# Fitting a nanobody to a Streptomyces CBM6 domain

How does a binder grip a surface that is partly greasy and partly charged? Burying nonpolar side chains is favorable, but any charged or polar group covered along with them needs a partner to replace the water it loses.

That is the problem posed by this site on a CBM6 domain-containing protein from Streptomyces. All structures and binding effects here are model predictions, not experimental findings.

Target sequence: MLERGLAGADFDEQSGVAIVDRTKTAGDAVAPAHGGTAELVHRFCDFGAGVREVTARVAGEGTVELSLDGGPVLATLTLDTPTDGPYAYTDLTAGLVADGVHDVRLRLRGPLRLAHVGFSG

Starting nanobody: QVQLVESGGGLVQAGGSLRLSCAASGSISNFFEVGWYRQAPGKQRELVAVIWGGVTTYYADSVEGRSTISSDNAKNTVYLQLSSLKPEDTAVYYCNAEVPDGGRRPYAVNYWGQGTQVTVSS

Folding the sequences together gives this model.
């Protein structure tokens, strides 16, 4: 059950990711290692009876795309205006309808730190 | 392992300028982030300016419009140009780098320099 969401750094697979400071004092986040594109996969995510919304906690600037099970992009979360520093997090929200068990693929683009992805329904 | 050495600090009159340098022992093109922090006596260390993702910059409000962070990848050096200096800019300035490690999980490691003193007289 994904009641507490996905910590960005708890991925099962990755390509082009760096695990970076969430802040200089505590925590982890993920980012594209060289400002390009990076991917990560969280396997066996159980959405249970269903969710209708995804929220990404991000700092910086860029895009997070979500897909399930190798399918098409289902949600896009875009931070067009840089936050007030690389550690100033904000929440981005998009619609997402999903139930049951899936692999969650996240594609990150730009100089963006992703701390957490939450789901609600 | 990365070493960072700051230089360019000193005593300067209000309204003056300084150029701080942060020389790295490794290739800065491989760094995720390089930033300048400062700490005045009795205060917490605060972010001054940062460059990350190779090109993206951020400046704290206190130095916005009076500072420029830049990098010279060929010299593995990051610069902080400060102008229109004020007594409240007096602090030790530290260079920080966040550098991806090639380990099994791709953690970045933080490196800090020893600091360089900037003193602005009125």
């Amino acid at each position: 059950m994904l009641e507490r969401g996905l910590a960005g750094a708890d991925f099962d697979e990755q390509s082009g990711v760096a695990i970076v400071d969430r802040t200089k004092t505590a925590g982890d986040a993920v980012a594209p290692a060289h400002g390009g594109t990076a991917e990560l996969v969280h396997r066996f995510c159980d959405f249970g009876a269903g969710v209708r919304e995804v929220t990404a906690r991000v700092a910086g600037e860029g895009t997070v795309e979500l897909s399930l099970d190798g399918g098409p992009v289902l949600a896009t979360l875009t931070l067009d205006t840089p936050t007030d520093g690389p550690y100033a997090y904000t929440d981005l929200t998009a619609g997402l309808v999903a139930d049951g068990v899936h692999d969650v693929r996240l594609r990150l683009r730009g100089p963006l730190r992703l701390a957490h992805v939450g789901f609600s329904g | 392992q990365v070493q960072l050495v700051e230089s360019g600090g000193g005593l300067v009159q209000a309204g003056g300028s300084l150029r701080l340098s942060c020389a790295a022992s490794g290739s800065i093109s491989n760094f995720f982030e390089v930033g300048w922090y400062r700490q005045a006596p009795g205060k917490q260390r605060e972010l001054v300016a940062v460059i990350w993702g190779g090109v993206t910059t951020y400046y704290a409000d206190s130095v916005e419009g009076r500072s420029t962070i830049s990098s010279d990848n060929a010299k593995n050096t990051v610069y902080l140009q400060l102008s229109s200096l004020k007594p409240e800019d007096t602090a030790v300035y530290y260079c920080n780098a966040e550098v991806p490690d090639g380990g099994r999980r791709p953690y970045a490691v933080n490196y800090w320099g020893q600091g360089t003193q900037v003193t602005v007289s009125s």

Residues are numbered sequentially along each chain, without an antibody numbering scheme. Every change is in the binder, and each candidate is built on and compared with the best design so far.

## F32Y and G103D

The binder's Phe32, in CDR1, rests on the target's Val20, Ala31 and Arg113, while Gly103 in CDR3 has no lasting contact. Is this candidate a predicted upgrade?

Yes, it is, and both changes carry forward. Tyr32 lies against the target's Ala18 and Ala33, and Asp103 stays free. Tyrosine's hydroxyl may suit a partly exposed ring, although either change could be responsible.

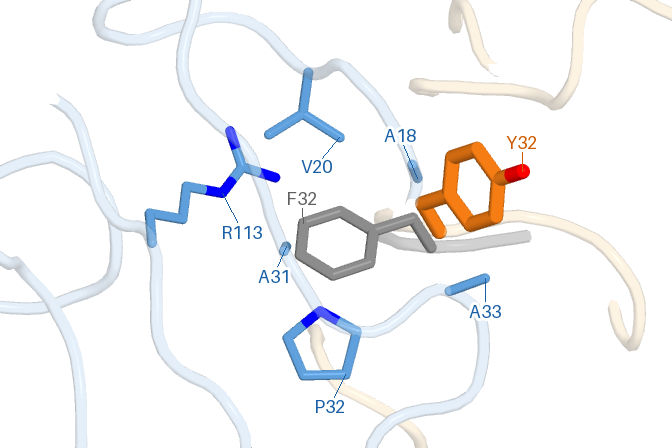
F32Y near the target's Ala18, Val20, Ala31, Ala33 and Arg113, with the old side chain gray, the new one orange and target residues blue. Dashes in these pictures mark polar contacts in a single prediction; the text counts only contacts that most of the models share.

## V34M, G102D and N110D

In CDR3, the binder's Asn110 hydrogen-bonds to the target's Asp21 and Lys24. Its Val34 and Gly102 make no steady contact. Do these changes tend to improve or spoil modelled binding?

They improve it, and all are kept. Asp110 forms a salt bridge with the target's Lys24, which plausibly outweighs repulsion from nearby Asp21 and the binder's Glu33 letting go of the target's Tyr87 and Arg113. Met34 and Asp102 remain out of contact but could help indirectly.

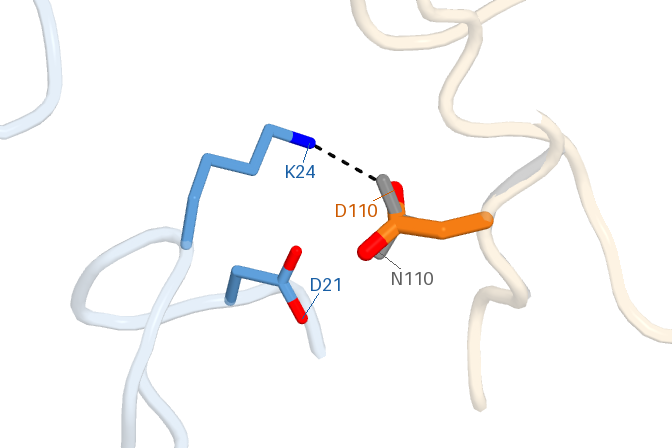
N110D beside the target's Asp21 and Lys24.

## Y32V and T56F

The binder's Tyr32 now covers the target's Ala18, Val20 and Ala33, and Thr56 in CDR2 leans on the target's Pro111. Does this pair hurt predicted binding?

Yes, badly. Val32 reaches only Val20, probably being too short to replace a ring. Phe56 adds contact with the target's Glu61, but the binder's Trp52 loses its hydrogen bond to the Pro111 backbone, so crowding in CDR2 may also contribute.

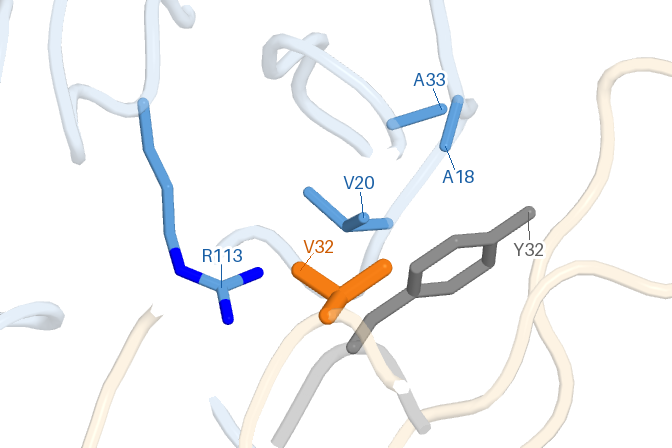
Y32V near the target's Ala18, Val20, Ala33 and Arg113.

## P106Y, Y107L and D110T

The binder's Pro106 and Tyr107, in CDR3, lie against the target's Ile19, with Pro106 also bonding to it backbone to backbone. Asp110 pairs with the target's Lys24. What is the computed consequence for binding?

A steep decline. Tyr106 and Leu107 still touch Ile19, and Tyr106 adds the target's Phe11. Thr110 hydrogen-bonds to the target's Asp21 but gives up the salt bridge. That loss may matter, as may losing proline's rigidity, which a contact alone does not reveal.

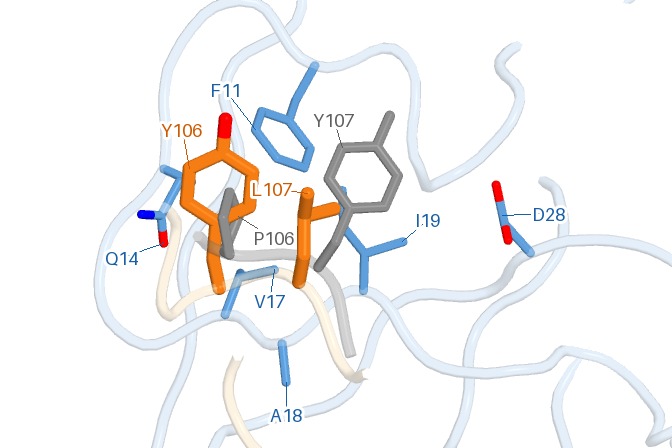
P106Y and Y107L near the target's Phe11, Ile19 and Asp28.

## V50L, E98K and P106Y

The binder's Val50 touches the target's Pro86, and its Pro106 sits on Ile19. Glu98 in CDR3 packs against the target's Val20 and Asp21, hydrogen-bonds to the Asp21 backbone and pairs with Arg113. Is the candidate expected to keep, gain or lose binding?

It is expected to lose a great deal, and no reliable binding arrangement emerges. Lys98 would bring positive charge toward the target's Arg113 and Lys24, a likely problem, though the other changes may share the blame.

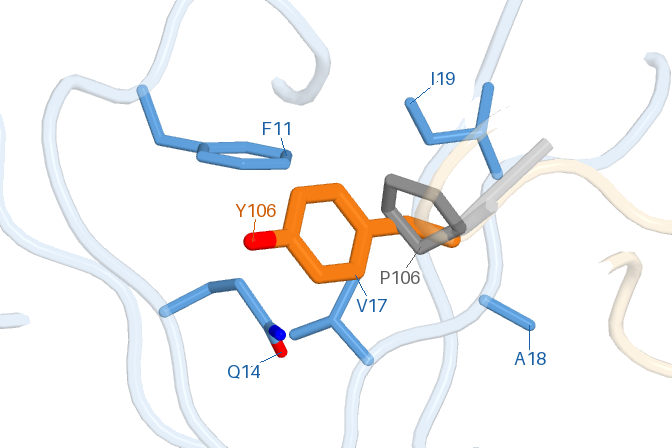
P106Y with the target's Phe11, Gln14, Val17 and Ile19.

## G53F, N96T and E98W

The binder's Gly53 grazes the target's Gly35 and Pro111, its Asn96 hydrogen-bonds to Lys24, and its Glu98 pairs with Arg113. Do these replacements make a predicted upgrade?

No, a large downgrade. The binder shifts, leaving Phe53 and Thr96 without steady partners. Trp98 packs on the target's Val20, Ala31 and Arg113, but nonpolar bulk seems a poor exchange for the lost polar bonds.

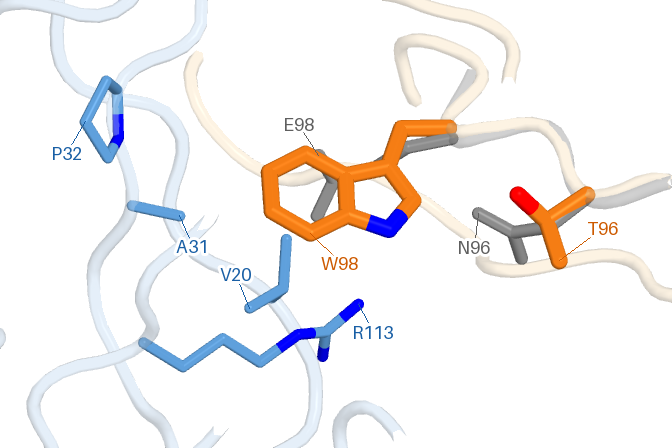
E98W and N96T near the target's Val20, Ala31 and Arg113, with the old binder laid onto the new pose.

## Y32K and Y107F

The binder's Tyr32 lies across the target's Ala18, Val20 and Ala33, and its Tyr107 rests on Ile19. Would these changes improve or spoil predicted binding?

They spoil it severely, and the model cannot place the binder with confidence. Phe107 merely drops a hydroxyl, so the likelier cause is Lys32, which puts a positive charge on a nonpolar patch near the target's Arg113.

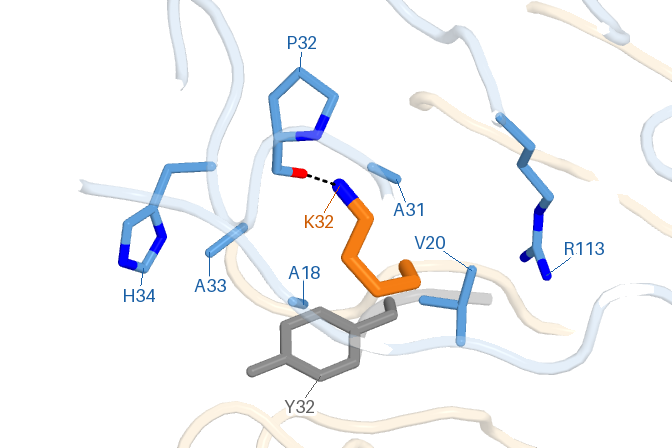
Y32K with the target's Ala18, Val20, Ala33 and Arg113.

## W52F, P106R and D110E

The binder's Trp52, in CDR2, packs against the target's Gly85, Pro86 and Pro111 and hydrogen-bonds to the Pro111 backbone. Its Pro106 meets Ile19, and its Asp110 meets Lys24. Does this candidate harm modelled binding?

Yes, greatly, again leaving no dependable pose. Phenylalanine lacks tryptophan's ring NH and cannot donate that hydrogen bond. Flexible Arg106 and longer Glu110 could also unsettle CDR3.

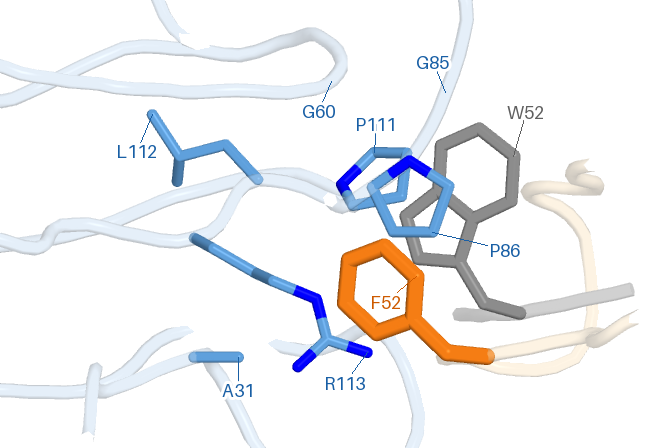
W52F with the target's Gly85, Pro86 and Pro111.

## G53A, R105P and A108Y

The binder's Gly53 only brushes the target's Gly35 and Pro111, and its Arg105 has no steady partner. Ala108 in CDR3 touches the target's Val20 and bonds to the Ile19 backbone. What happens to predicted binding?

Improvement, so all three changes carry forward. Ala53 packs on Pro111, while Tyr108 keeps the backbone bond and covers the target's Ala18 and Val20. The binder's Tyr32 moves onto the target's Ala31 and Arg113. Fuller nonpolar coverage probably helps, and Pro105 may stiffen the loop without touching the target.

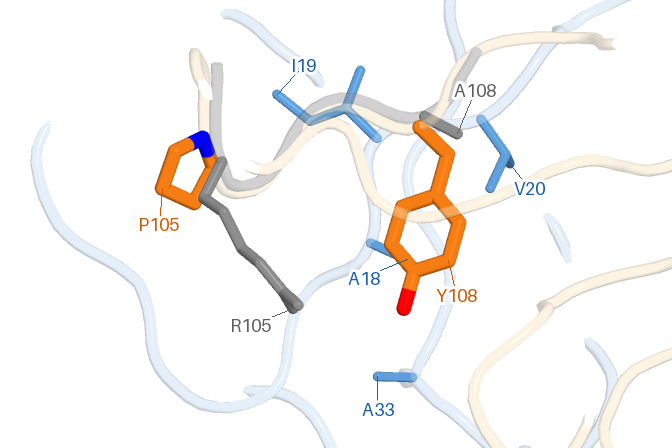
A108Y and R105P near the target's Ala18, Ile19, Val20 and Ala33.

## Y32W, Y107K and D110G

The binder's Tyr32 now packs on the target's Val20, Ala31 and Arg113, its Tyr107 on Ile19, and its Asp110 pairs with Lys24. Should we expect binding to hold, rise or fall?

It is predicted to fall. Trp32 keeps the same partners, Lys107 trades Ile19 for a salt bridge with the target's Asp28, and Gly110 loses contact. The new ion pair apparently does not repay the lost packing and Lys24 bridge.

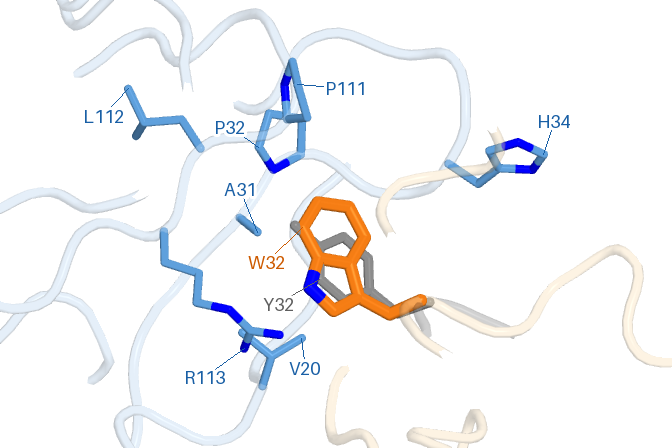
Y32W near the target's Val20, Ala31 and Arg113.

## A53G, V99P and Y108A

The binder's Ala53 touches the target's Pro111, its Tyr108 covers Ala18 and Val20, and its Val99 has no lasting contact. Is this candidate a step up in predicted binding?

No, it is a long step down, with no trustworthy pose. Gly53 and Ala108 both appeared in earlier designs that docked, so suspicion falls on Pro99, which could distort the backbone next to the binder's Glu98.

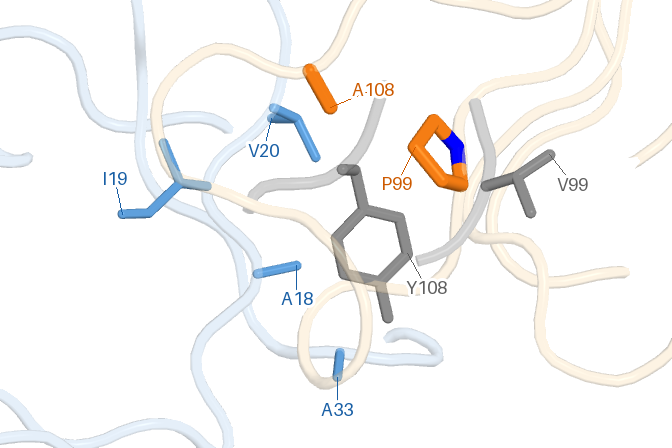
Y108A and V99P near the target's Ala18, Ile19 and Val20, with the variant laid onto the earlier design's pose.

## N30E, Y32D and E33W

In CDR1, the binder's Asn30 skims the target's His34, and its Tyr32 covers Val20, Ala31 and Arg113. Its Glu33 bridges to the target's Lys24 and Arg113 and hydrogen-bonds to Tyr87. Does this set improve or spoil computed binding?

It spoils it considerably. Glu30 still only skims His34, while Asp32 moves to the target's Ala33 and the His34 backbone. Trp33 packs on the target's Pro86 and Arg113 but offers no charge. Losing both the ring at 32 and the acid at 33 is the likely cost.

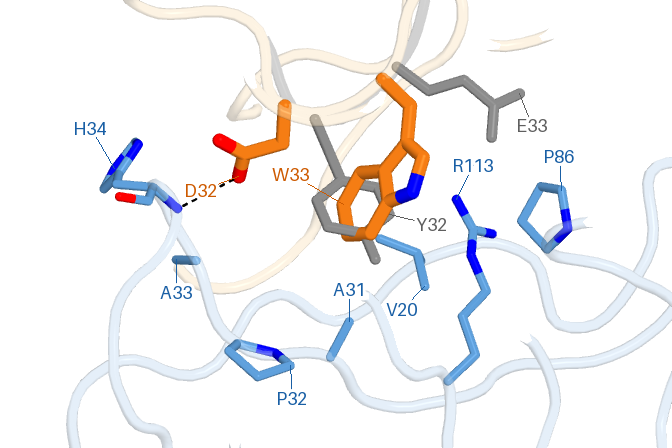
E33W and Y32D near the target's Ala33, His34, Pro86 and Arg113.

## N30Y, P106L and Y108W

The binder's Asn30 hardly reaches the target's His34. Its Pro106 fits against the target's Gln14, Val17 and Ile19, and its Tyr108 against Ala18 and Val20. Do these larger side chains hurt predicted binding?

Yes, heavily. Tyr30 finds no partner, yet Leu106 and Trp108 retain their backbone bonds and similar packing, so the contacts hardly explain the size of the drop. Proline's shape may again be missed.

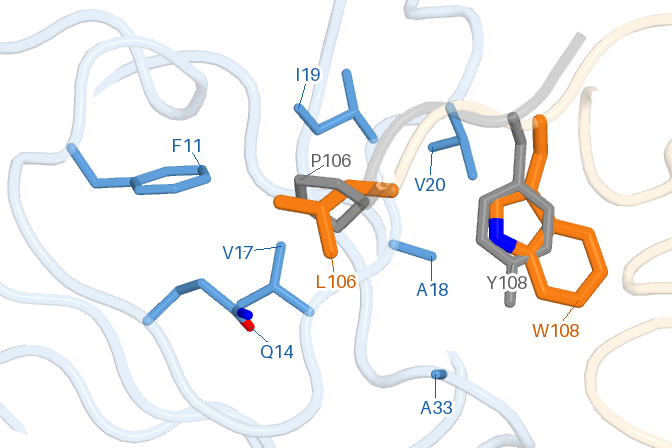
P106L and Y108W near the target's Phe11, Gln14, Ala18, Ile19 and Val20.

## A53G and Y108G

The binder's Ala53 rests on the target's Pro111, and its Tyr108 lies over Ala18 and Val20. What do two glycines do to modelled binding?

They bring a decline. Gly53 leaves Pro111, and Gly108 retains only its backbone bond to the target's Ile19. Since the binder's Pro105 is still present, at least one of the removed side chains appears to contribute in its own right.

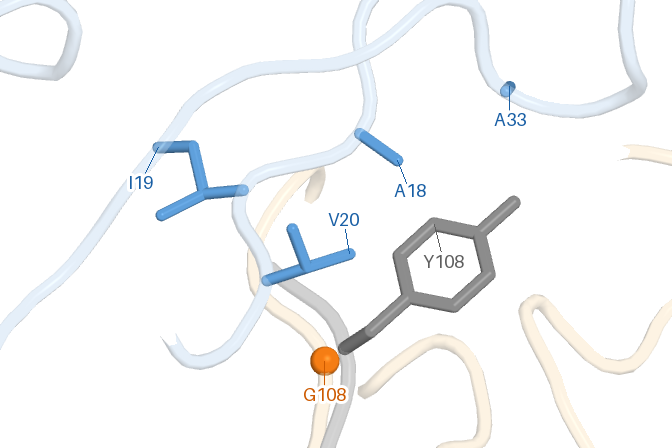
Y108G beside the target's Ala18, Ile19 and Val20.

## E33L, Y58R and Y107N

The binder's Glu33 engages the target's Lys24, Arg113 and Tyr87. Its Tyr58, in CDR2, lies along the target's Asp84, Gly85 and Pro86, and its Tyr107 on Ile19. Is binding expected to be kept, gained or lost?

Much of it is predicted to be lost. Leu33 touches only Pro86, while Asn107 stays on Ile19. Arg58 gains a salt bridge with the target's Glu61 and a hydrogen bond to the Thr83 backbone, but these apparently cannot offset losing Glu33's network and two aromatic rings.

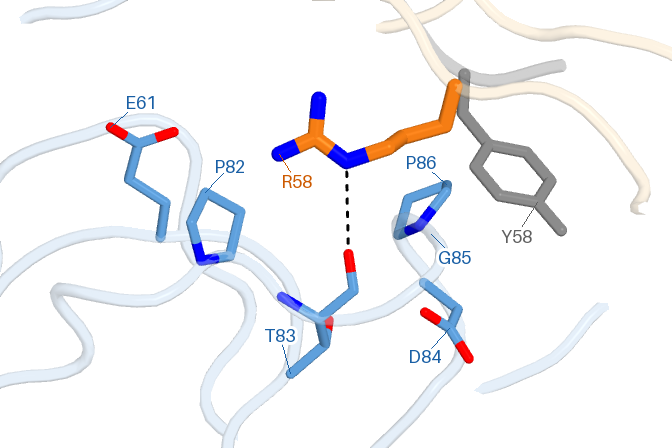
Y58R near the target's Glu61, Thr83, Asp84, Gly85 and Pro86.

## Y32F and P106E

The binder's Tyr32 sits on the target's Val20, Ala31 and Arg113, and its Pro106 on Gln14, Val17 and Ile19. Is this pair a predicted upgrade?

No, it is a downgrade. Phe32 preserves the ring's contacts, whereas Glu106 keeps the backbone bond but none of the packing. That points toward position 106, although the binder's Trp52 also loses its hydrogen bond and the missing hydroxyl could matter.

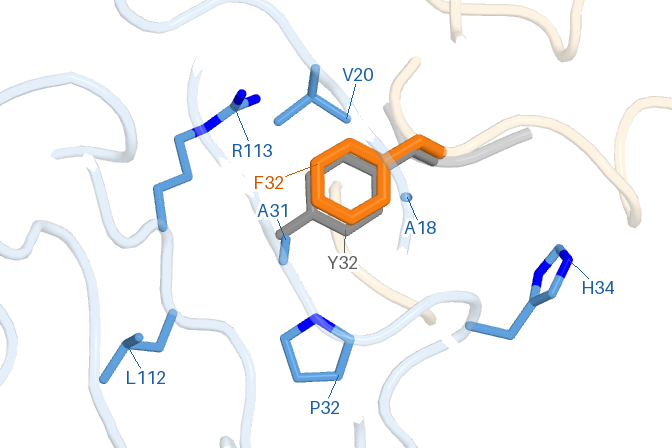
Y32F near the target's Val20, Ala31 and Arg113.

## What this target wants

The best design carries F32Y, V34M, G53A, G102D, G103D, R105P, A108Y and N110D. It is predicted to bind far better than the starting nanobody, with a confidently modelled interface.

Final nanobody: QVQLVESGGGLVQAGGSLRLSCAASGSISNFYEMGWYRQAPGKQRELVAVIWAGVTTYYADSVEGRSTISSDNAKNTVYLQLSSLKPEDTAVYYCNAEVPDDDRPPYYVDYWGQGTQVTVSS

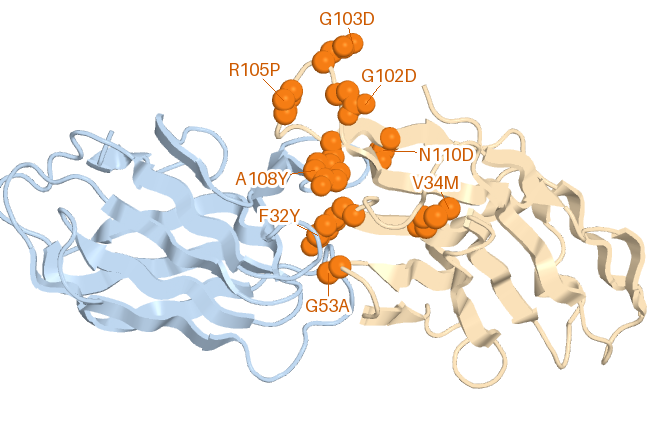
The final complex, with the target pale blue, the binder pale orange and side chains that differ from the start as orange spheres.

Because changes came in groups, lessons about single positions remain inferences. The predictions favor acids at binder positions 33, 98 and 110, facing the target's Lys24 and Arg113, with the binder's Asn96 adding a hydrogen bond to Lys24.

Around that charged center, they favor well-fitted packing. Tyrosines at binder positions 32 and 108 cover the target's Ala18, Val20 and Ala31. The binder's Trp52, small Ala53, Thr56 and Tyr58 enclose the target's Pro86 and Pro111. In CDR3, Pro106 and Tyr107 rest on the target's Ile19, whose backbone bonds to binder residues 106 and 108.

The predictions argue against removing or reversing the binder's key negative charges, putting a small or charged residue at 32, replacing Pro106, or introducing proline at 99. Extra bulk and new peripheral salt bridges do not appear to compensate for giving up the central contacts.